# Reviewing an antibody Fv against an HPr family phosphocarrier protein

The target is an HPr family phosphocarrier protein from Eubacteriales. Its binding site spans a strand and loops rich in charged residues, plus a more hydrophobic helical patch.

Target sequence: MLEFKVLLNMIEDAKKFVSIASKYNMDIIARNPKSIYEVDASSIMGMFSLDLSDPIIITTNNDELGRKFKTEVKKYIVH

Starting Fv: VH: QVQLVQSGAEMKKPGSSVKVSCKASGGTFRSLRADWVRQAPGQGLEWMGGIAPTSGLTKYAEKFQGRLTITADRATNTAYMELSSLRFEDTAIYYCARKLRSLNRIDDTWYWGQGTLVTVSS VL: DIVMTQSPLSLPVTPGEPASISCRSNQSLLNGFGILLLNWYLQRPGQSPQVLIYFASSRAPGVPDRFSGSGSGTDFTLKISRVEAEDVGVYYCMQQFDEPYTFGPGTKVDIK

The predicted pose of the binder on its target:
Amino acid sequence: MLEFKVLLNMIEDAKKFVSIASKYNMDIIARNPKSIYEVDASSIMGMFSLDLSDPIIITTNNDELGRKFKTEVKKYIVH
Amino acid sequence: QVQLVQSGAEMKKPGSSVKVSCKASGGTFRSLRADWVRQAPGQGLEWMGGIAPTSGLTKYAEKFQGRLTITADRATNTAYMELSSLRFEDTAIYYCARKLRSLNRIDDTWYWGQGTLVTVSS
Amino acid sequence: DIVMTQSPLSLPVTPGEPASISCRSNQSLLNGFGILLLNWYLQRPGQSPQVLIYFASSRAPGVPDRFSGSGSGTDFTLKISRVEAEDVGVYYCMQQFDEPYTFGPGTKVDIK
């Protein structure tokens, strides 16, 4: 299970992130830190229901596809 | 077909505890969230708390803090609530509500279990 | 806590006629990206609740298009364009904007 943080505080960044996430046949879960509210990263309405002004946590359930996904979204990753 | 099946009705005495289970079945799916909601006789719906199975984080409504515990077992796709120090006013139908996606579905949606009647009486 | 109210609390209907249910919150449910964090549920007699509408206006899978939702920051409406006998039950709105999540008191829709 792969976990990393992204910052998607621009509307076009969030749209692009969702478009990329939708290409993968795996679970990609997004949440705000310390929140029990989780959404599918391939859902545009779900992603916009998060607080995107701060970094969000991404979790994947496939290590091989997750590493490929992480590389494709590298520009959004923060620490 | 995704189904949520809850454990059976319980008769409890004041001061005891109850543990209610909620198993998701009917396919391969991802559980994003499990919430517990209760409904006292003739009353509306009351959110009690929830768990995010991915992070393990829990949140409880303040009135239940200290006597409600929500857990999940991802291996069995089962969520649990345990309510201790039961009172007469805890008599209610307890529902699990889960945000699930089956393997072949595009969107997430909320599913509700059939409810579990817990009756607290002397 | 966010307080949710509904009106009417009881709504007698005739099949084939439209119906409208209002929901109001004591603070805005609109987030910074224009998403309204308000859901609608139907609890039919003797059944558990089921989701009808999420994000104020998005129908859940399998929900007929006679159901529609709309709203703005604090004011929300559920409409049924032509009521059917199976639409009888209690309709609840619920906010998911801030914890604890809270429900409206419910609107009982029944055949008159």

Numbering runs sequentially along each chain, without an antibody scheme. Initially, the heavy chain covers target Asp27, Ile29 and the loop around Glu38, while the light chain covers target Met45, Phe48 and Ser49.

All structures and binding outcomes here come from a model's assessment of each variant's interface, not from measurement. Each candidate is built on and compared with the reference, the best design so far.

## Alanine in place of heavy-chain Ile51

This CDR-H2 change leaves predicted binding about the same, so the reference stands. Both side chains only graze target Ile36. Heavy-chain Lys99 loses its hydrogen bond to the target's Glu38 backbone at no evident cost.

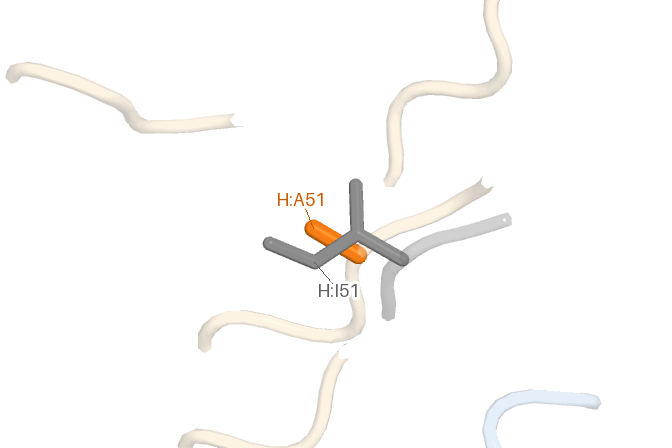
Alanine (orange) in place of heavy-chain Ile51 (gray), with no target residue, blue in other close-ups, near enough to draw. Each close-up shows one of several predicted models, with close polar atoms joined by dashes; some don't hold up in repeat predictions, and the text doesn't count them.

## Glycine in place of heavy-chain Ala52

The calculation favors this change, and the candidate becomes the reference. Alanine rests against target Ile36 and Glu38, which glycine scarcely reaches. Heavy-chain Thr54 gains a backbone hydrogen bond to target Glu38, while heavy-chain Lys99 loses its bond to that residue. Removing the methyl group may let CDR-H2 settle more comfortably against the target loop.

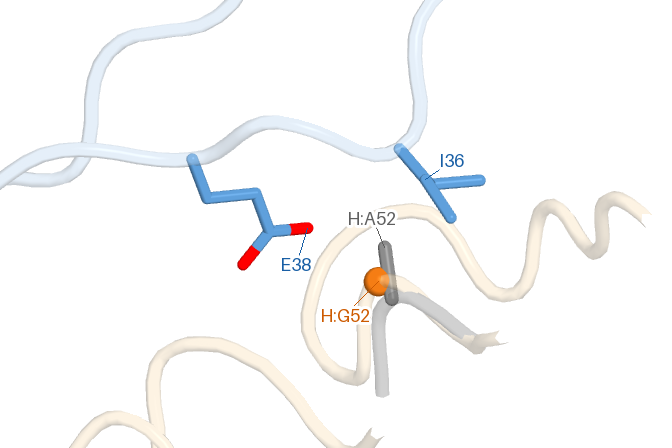
Glycine in place of heavy-chain Ala52, beside target Ile36 and Glu38.

## Aspartate in place of heavy-chain Pro53, alanine in place of heavy-chain Thr58, leucine in place of light-chain Phe55

This candidate is far less likely to bind, by the model, and is dropped. It cannot be placed reliably, so there are no new contacts to interpret. In the reference, light-chain Phe55 lies against target Met45 and Ser49, while both heavy-chain residues make marginal contact. Losing aromatic packing or proline's rigidity could be responsible.

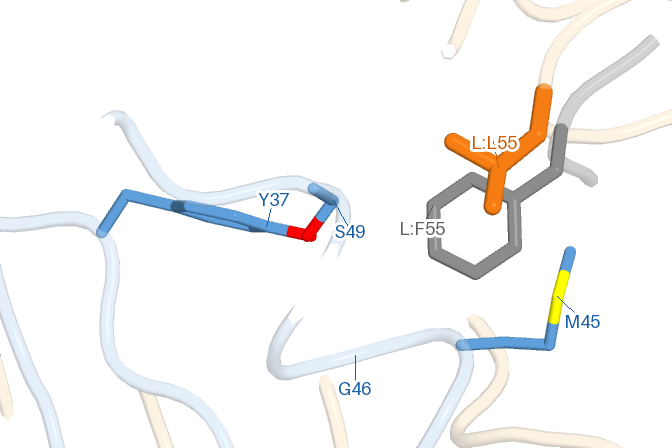
Leucine in place of light-chain Phe55, with target Tyr37, Met45, Gly46 and Ser49.

## Lysine in place of heavy-chain Ile106, asparagine in place of light-chain Phe33

The pair is expected to enhance affinity and is carried forward. In CDR-L1, phenylalanine packs against target Ile11, Phe48 and Leu52. Asparagine still touches target Phe48, and its amide can serve exposed main-chain groups, here hydrogen-bonding to the backbone of target Phe48 and Leu50. Neither residue at heavy-chain 106 makes lasting contact, which points to asparagine without isolating it.

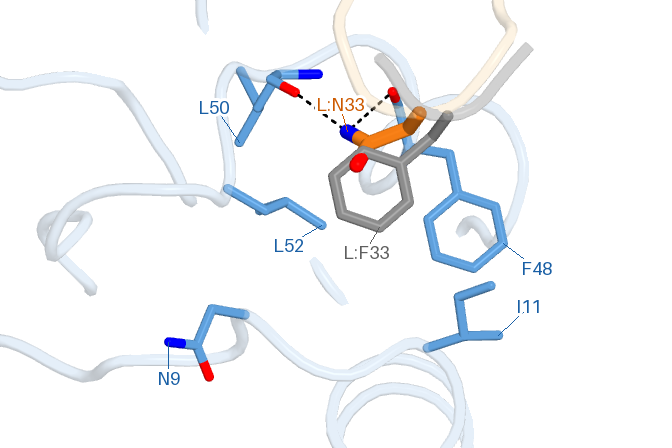
Asparagine in place of light-chain Phe33, near target Ile11, Phe48, Leu50 and Leu52.

## Threonine in place of heavy-chain Arg33, serine in place of heavy-chain Thr54, serine in place of light-chain Gly32

Predicted to bind more tightly, this candidate becomes the reference. Threonine in CDR-H1 keeps arginine's packing against target Ile36 and adds hydrogen bonds to the backbone of target Ile36 and Glu38. Heavy-chain Ser54 sheds packing but stays bonded to target Glu38, and light-chain Ser32 just brushes the target. Heavy-chain Lys99 also gains a bond to target Tyr37. The richer hydrogen bonding is a plausible cause, though the changes share the credit.

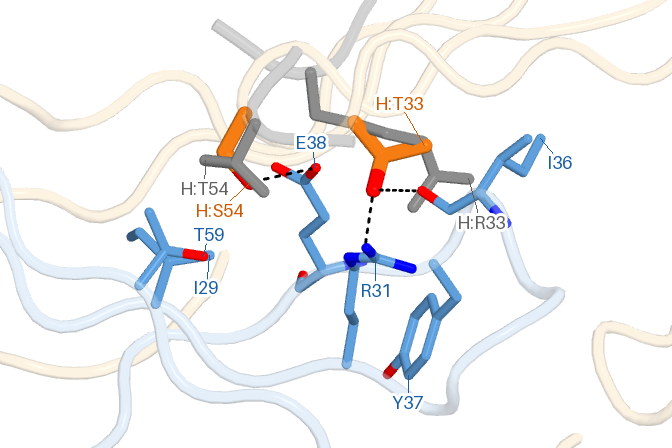
Serine and threonine in place of heavy-chain Thr54 and Arg33, near target Ile29, Ile36, Tyr37 and Glu38.

## Arginine in place of heavy-chain Ser55

Arginine here is expected to reduce affinity and is not kept. Serine sits against target Arg31 and makes a backbone hydrogen bond to target Glu38. Arginine loses that bond and brings a positive charge beside target Arg31, probably outweighing the packing gained elsewhere.

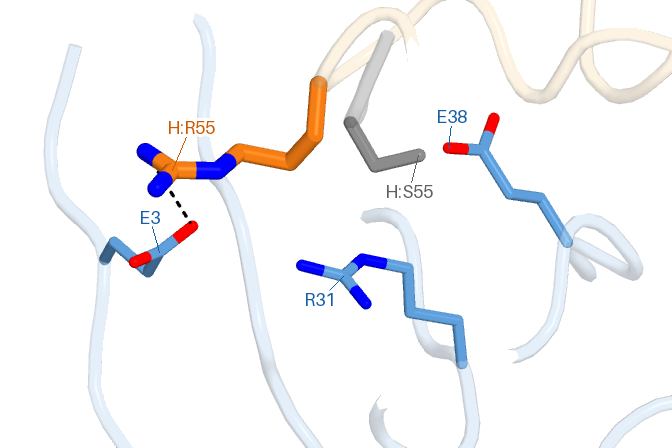
Arginine in place of heavy-chain Ser55, with target Glu3, Arg31 and Glu38.

## Aspartate in place of heavy-chain Gly52

This change is strongly disfavored by the calculation, so glycine stays. Aspartate forms a salt bridge with target Arg31 but presses against target Ile36 and the similarly charged Glu38. Heavy-chain Arg30 trades its bridge with target Asp27 for one with target Glu38. Bulk and repulsion apparently disturb the fit beyond CDR-H2.

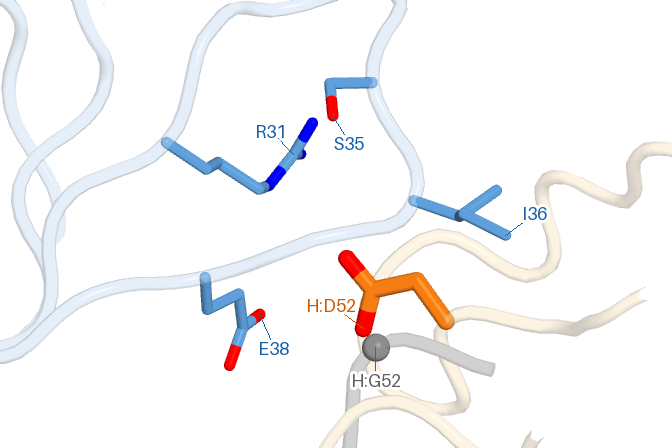
Aspartate in place of heavy-chain Gly52, among target Arg31, Ser35, Ile36 and Glu38.

## Aspartate in place of heavy-chain Gly52, lysine in place of heavy-chain Arg101

The candidate is predicted to bind much more weakly and is set aside. Lysine in CDR-H3 preserves arginine's salt bridge with target Asp40 and adds one with target Asp27. However, aspartate again sits by target Glu38, to which heavy-chain Thr33 and Ser54 lose hydrogen bonds. Aspartate alone already carries a large penalty, so lysine cannot be judged.

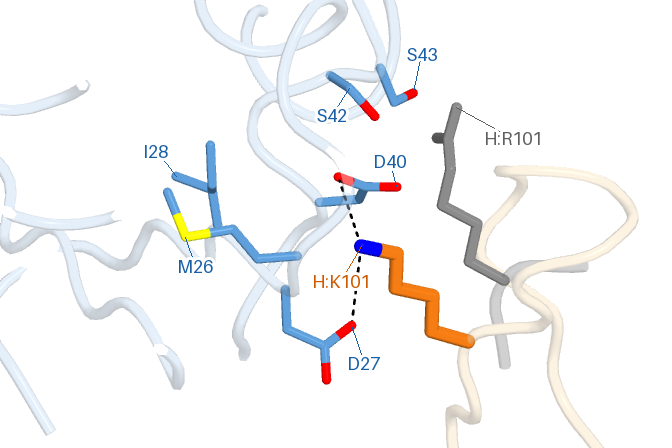
Lysine in place of heavy-chain Arg101, near target Asp27, Asp40, Ser42 and Ser43.

## Tyrosine in place of heavy-chain Lys99, alanine in place of heavy-chain Asp108

Expected affinity is essentially unchanged, and neither CDR-H3 change is retained. Tyrosine lies against target Tyr37 without lysine's hydrogen bond, while alanine gives up only faint contacts around target Asp40. Either these interactions matter little or the changes offset each other.

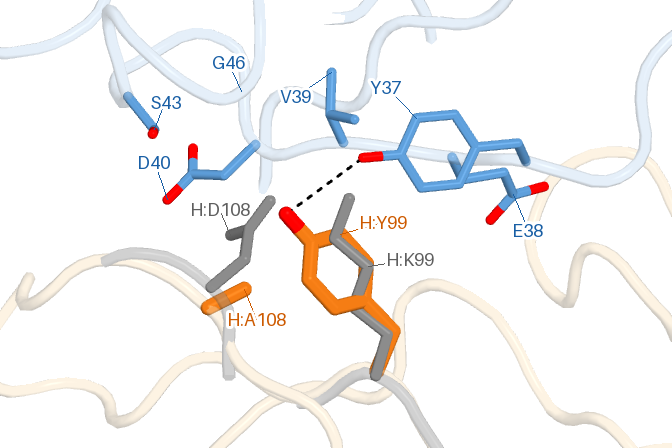
Tyrosine and alanine in place of heavy-chain Lys99 and Asp108, near target Tyr37, Glu38 and Asp40.

## Leucine and asparagine in place of heavy-chain Gly52 and Ser55, tyrosine and serine in place of light-chain Asn33 and Glu99

By the model, binding becomes much less likely, and the reference holds. Leucine pushes against target Arg31, Ile36 and Glu38, and heavy-chain positions 33 and 55 lose their bonds to that glutamate. Tyrosine bonds to the target backbone at Leu52 and Ser53 instead of Phe48 and Leu50. Serine in CDR-L3 forfeits glutamate's bonds to target Ser35 and Ile36. Crowding at heavy-chain 52 is one of several possible causes.

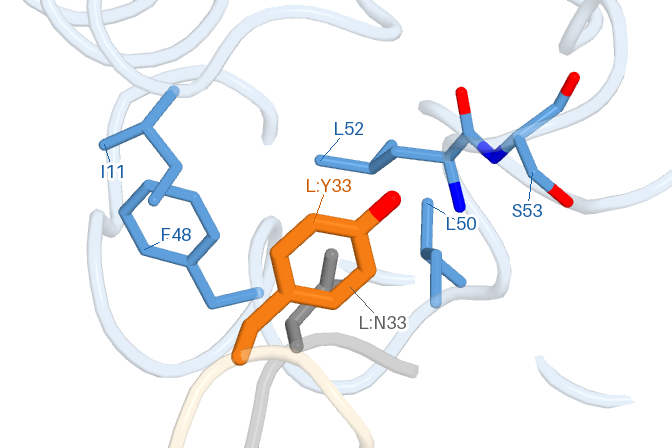
Tyrosine in place of light-chain Asn33, beside target Phe48, Leu50, Leu52 and Ser53.

## Methionine in place of light-chain Asn31

Weaker binding is predicted, so asparagine remains. Its hydrogen bonds to the backbone of target Phe48 and Ser49 give way to methionine's packing against target Ser49 and Leu50. Nearby light-chain Asn33 also loses its bond to target Leu50. Nonpolar contact seems a poor substitute for an amide along this stretch of backbone.

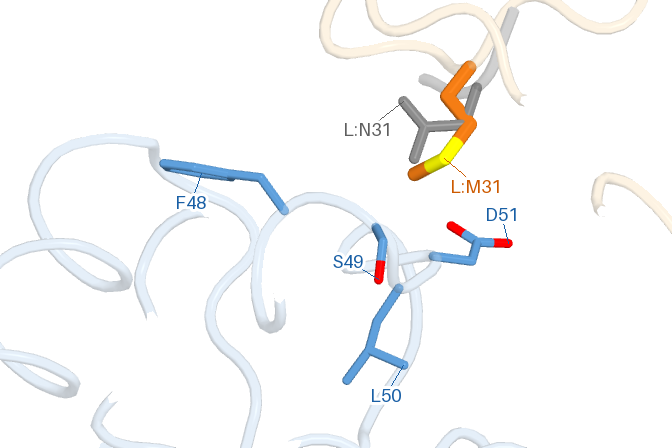
Methionine in place of light-chain Asn31, with target Phe48, Ser49, Leu50 and Asp51.

## Lysine, glycine and valine in place of heavy-chain Ser31, Leu32 and Pro53

The calculation shows no clear preference, leaving the reference as it is. Lysine adds a salt bridge with target Asp40 where serine has no stable contact. Glycine gives up leucine's packing against target Glu38 and Val39, and heavy-chain Thr33 loses a hydrogen bond. Valine, like proline, hardly meets the target. Gains and losses may cancel.

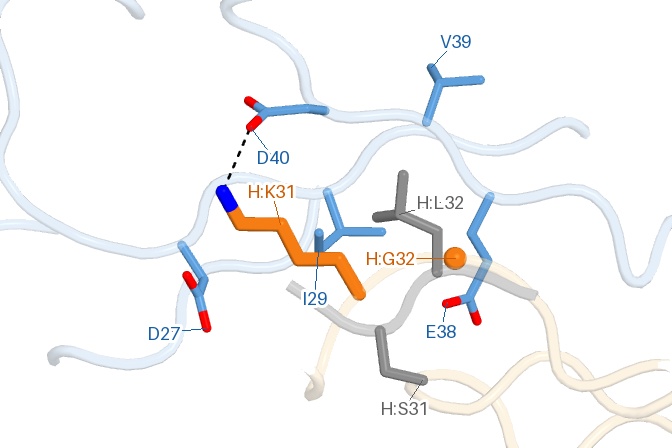
Glycine and lysine in place of heavy-chain Leu32 and Ser31, near target Ile29, Glu38, Val39 and Asp40.

## Aspartate and alanine in place of heavy-chain Gly52 and Ser55, serine in place of light-chain Tyr101

These changes are expected to reduce affinity sharply and are discarded. Aspartate again bridges to target Arg31 while crowding target Glu38, which loses hydrogen bonds with heavy-chain positions 33, 54 and 55. Light-chain position 101 makes only slight contact either way. Aspartate could account for the result by itself.

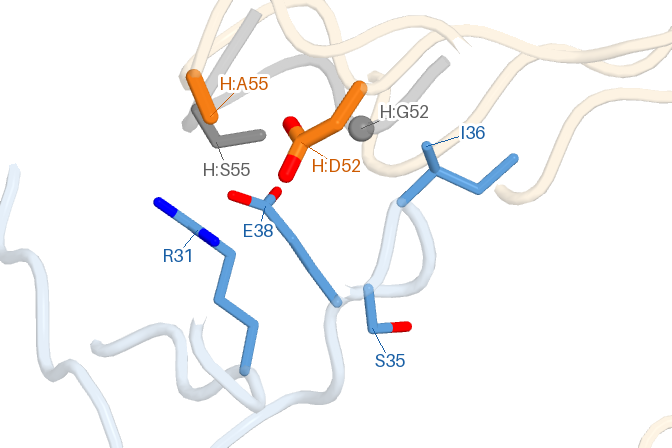
Aspartate and alanine in place of heavy-chain Gly52 and Ser55, with target Arg31, Ser35, Ile36 and Glu38.

## Isoleucine in place of heavy-chain Thr33, tryptophan in place of heavy-chain Gly50

The calculation heavily disfavors this pair, and it is not adopted. No dependable bound structure emerges, so any explanation is tentative. Isoleucine lacks threonine's hydroxyl for bonding to the target backbone, and tryptophan may not fit where glycine skims target Ile36.

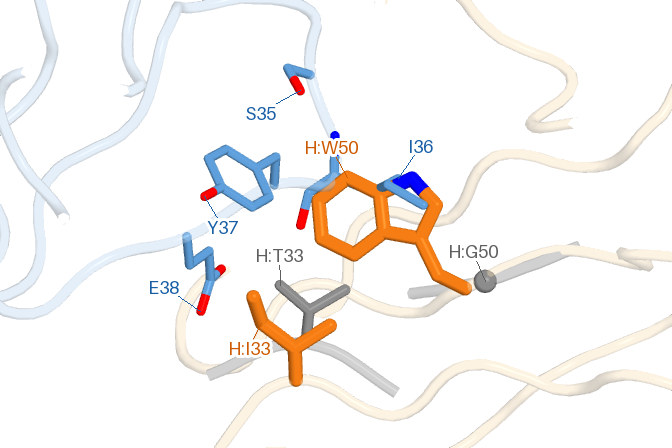
Isoleucine and tryptophan in place of heavy-chain Thr33 and Gly50, laid onto the reference's pose beside target Ser35 through Glu38.

## Isoleucine in place of heavy-chain Arg30, lysine in place of heavy-chain Leu103

This candidate is more likely to bind, by the model, and takes over as the reference. Isoleucine touches target Asp27 and Asp40 but gives up arginine's salt bridges to them and its bond to the target's Met26 backbone. Lysine, replacing a leucine with no regular contact, bridges to target Asp27. That acid may be better served from CDR-H3 than CDR-H1, although neither change is tested alone.

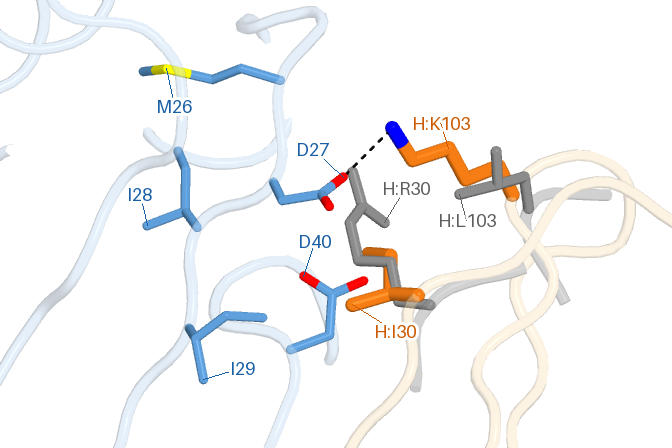
Isoleucine and lysine in place of heavy-chain Arg30 and Leu103, near target Met26, Asp27, Ile29 and Asp40.

## Serine in place of heavy-chain Arg101; valine, isoleucine and isoleucine in place of light-chain Ile35, Ser58 and Gln96

Tighter binding is predicted, and all four changes enter the reference. Serine replaces the salt bridge to target Asp40 with a hydrogen bond. Valine keeps contact with target Phe48 and adds target Ser49. Light-chain Ile58 and Ile96, at previously unengaged positions, meet target Met45 and Tyr37, respectively. Broader hydrophobic coverage may explain the combined gain.

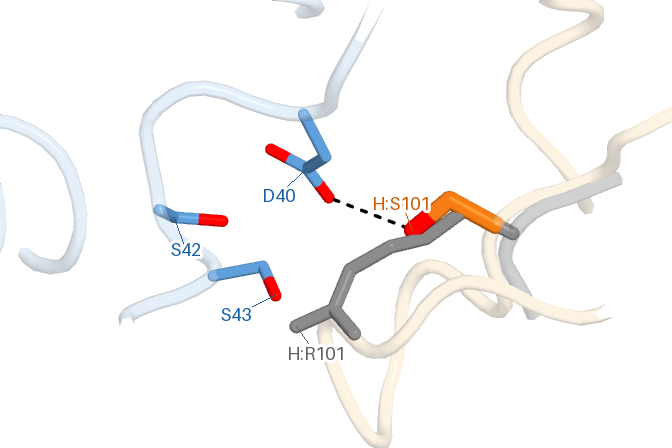
Serine in place of heavy-chain Arg101, beside target Asp40, Ser42 and Ser43.

## Tryptophan, aspartate and tyrosine in place of heavy-chain Leu32, Lys99 and Asp108; isoleucine in place of light-chain Asn33

A large drop in affinity is expected, and the reference is retained. Despite its size, tryptophan loses leucine's packing against target Ile29, Glu38 and Val39. Aspartate and tyrosine both bond to target Tyr37, but lysine's bond to the target's Glu38 backbone disappears. Isoleucine offers only packing where asparagine also bonds to the target backbone, much like the original phenylalanine. The blame cannot be assigned to one change.

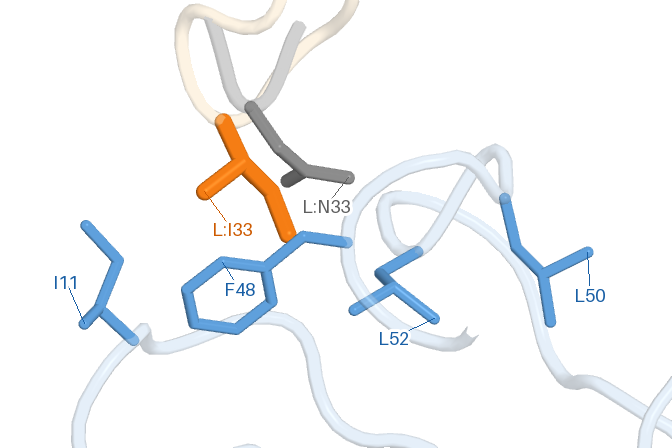
Isoleucine in place of light-chain Asn33, near target Ile11, Phe48, Leu50 and Leu52.

## The resulting design and what the predictions favor

The best design is the candidate that introduces heavy-chain Ser101 with light-chain Val35, Ile58 and Ile96. It inherits heavy-chain Ile30, Thr33, Gly52, Ser54, Lys103 and Lys106, plus light-chain Ser32 and Asn33. Its interface is confidently modelled, and it is predicted to bind far more tightly than the starting Fv.

Final Fv: VH: QVQLVQSGAEMKKPGSSVKVSCKASGGTFISLTADWVRQAPGQGLEWMGGIGPSSGLTKYAEKFQGRLTITADRATNTAYMELSSLRFEDTAIYYCARKLSSKNRKDDTWYWGQGTLVTVSS VL: DIVMTQSPLSLPVTPGEPASISCRSNQSLLNSNGVLLLNWYLQRPGQSPQVLIYFASIRAPGVPDRFSGSGSGTDFTLKISRVEAEDVGVYYCMQIFDEPYTFGPGTKVDIK

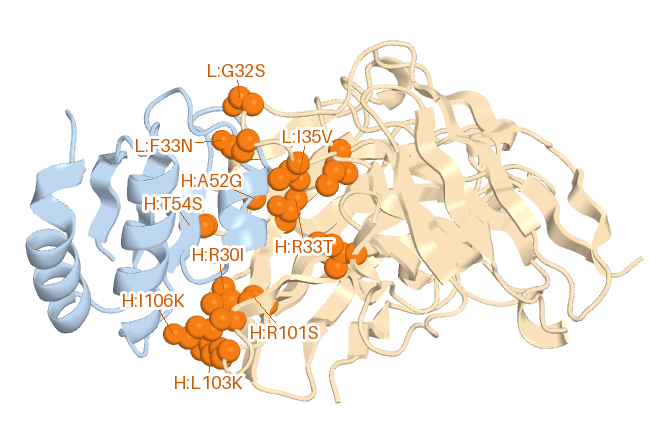
The final complex, with the target pale blue, the binder pale orange and side chains that differ from the start as orange spheres.

Along the target's Ser35 to Glu38 loop, the predictions favor a close, hydrogen-bonded fit. Glycine at heavy-chain 52 has the most direct support. Small polar residues at heavy-chain 33, 54 and 55 supply bonds, as does light-chain Glu99. Along the target's Phe48 to Leu50 backbone, the preference is for amides at light-chain 31 and, less directly shown, 33.

On evidence from combined changes, the model also favors hydrophobic side chains at heavy-chain 30 and 32 over target Ile29, at light-chain 55 and 58 over target Met45, and at light-chain 96 against target Tyr37. Target Asp27 pairs with lysine at heavy-chain 103, while a hydroxyl at heavy-chain 101 appears sufficient for target Asp40.

The predictions argue against bulk or negative charge at heavy-chain 52, arginine at heavy-chain 55 beside target Arg31, and nonpolar replacements for side chains that bond to the target's backbone.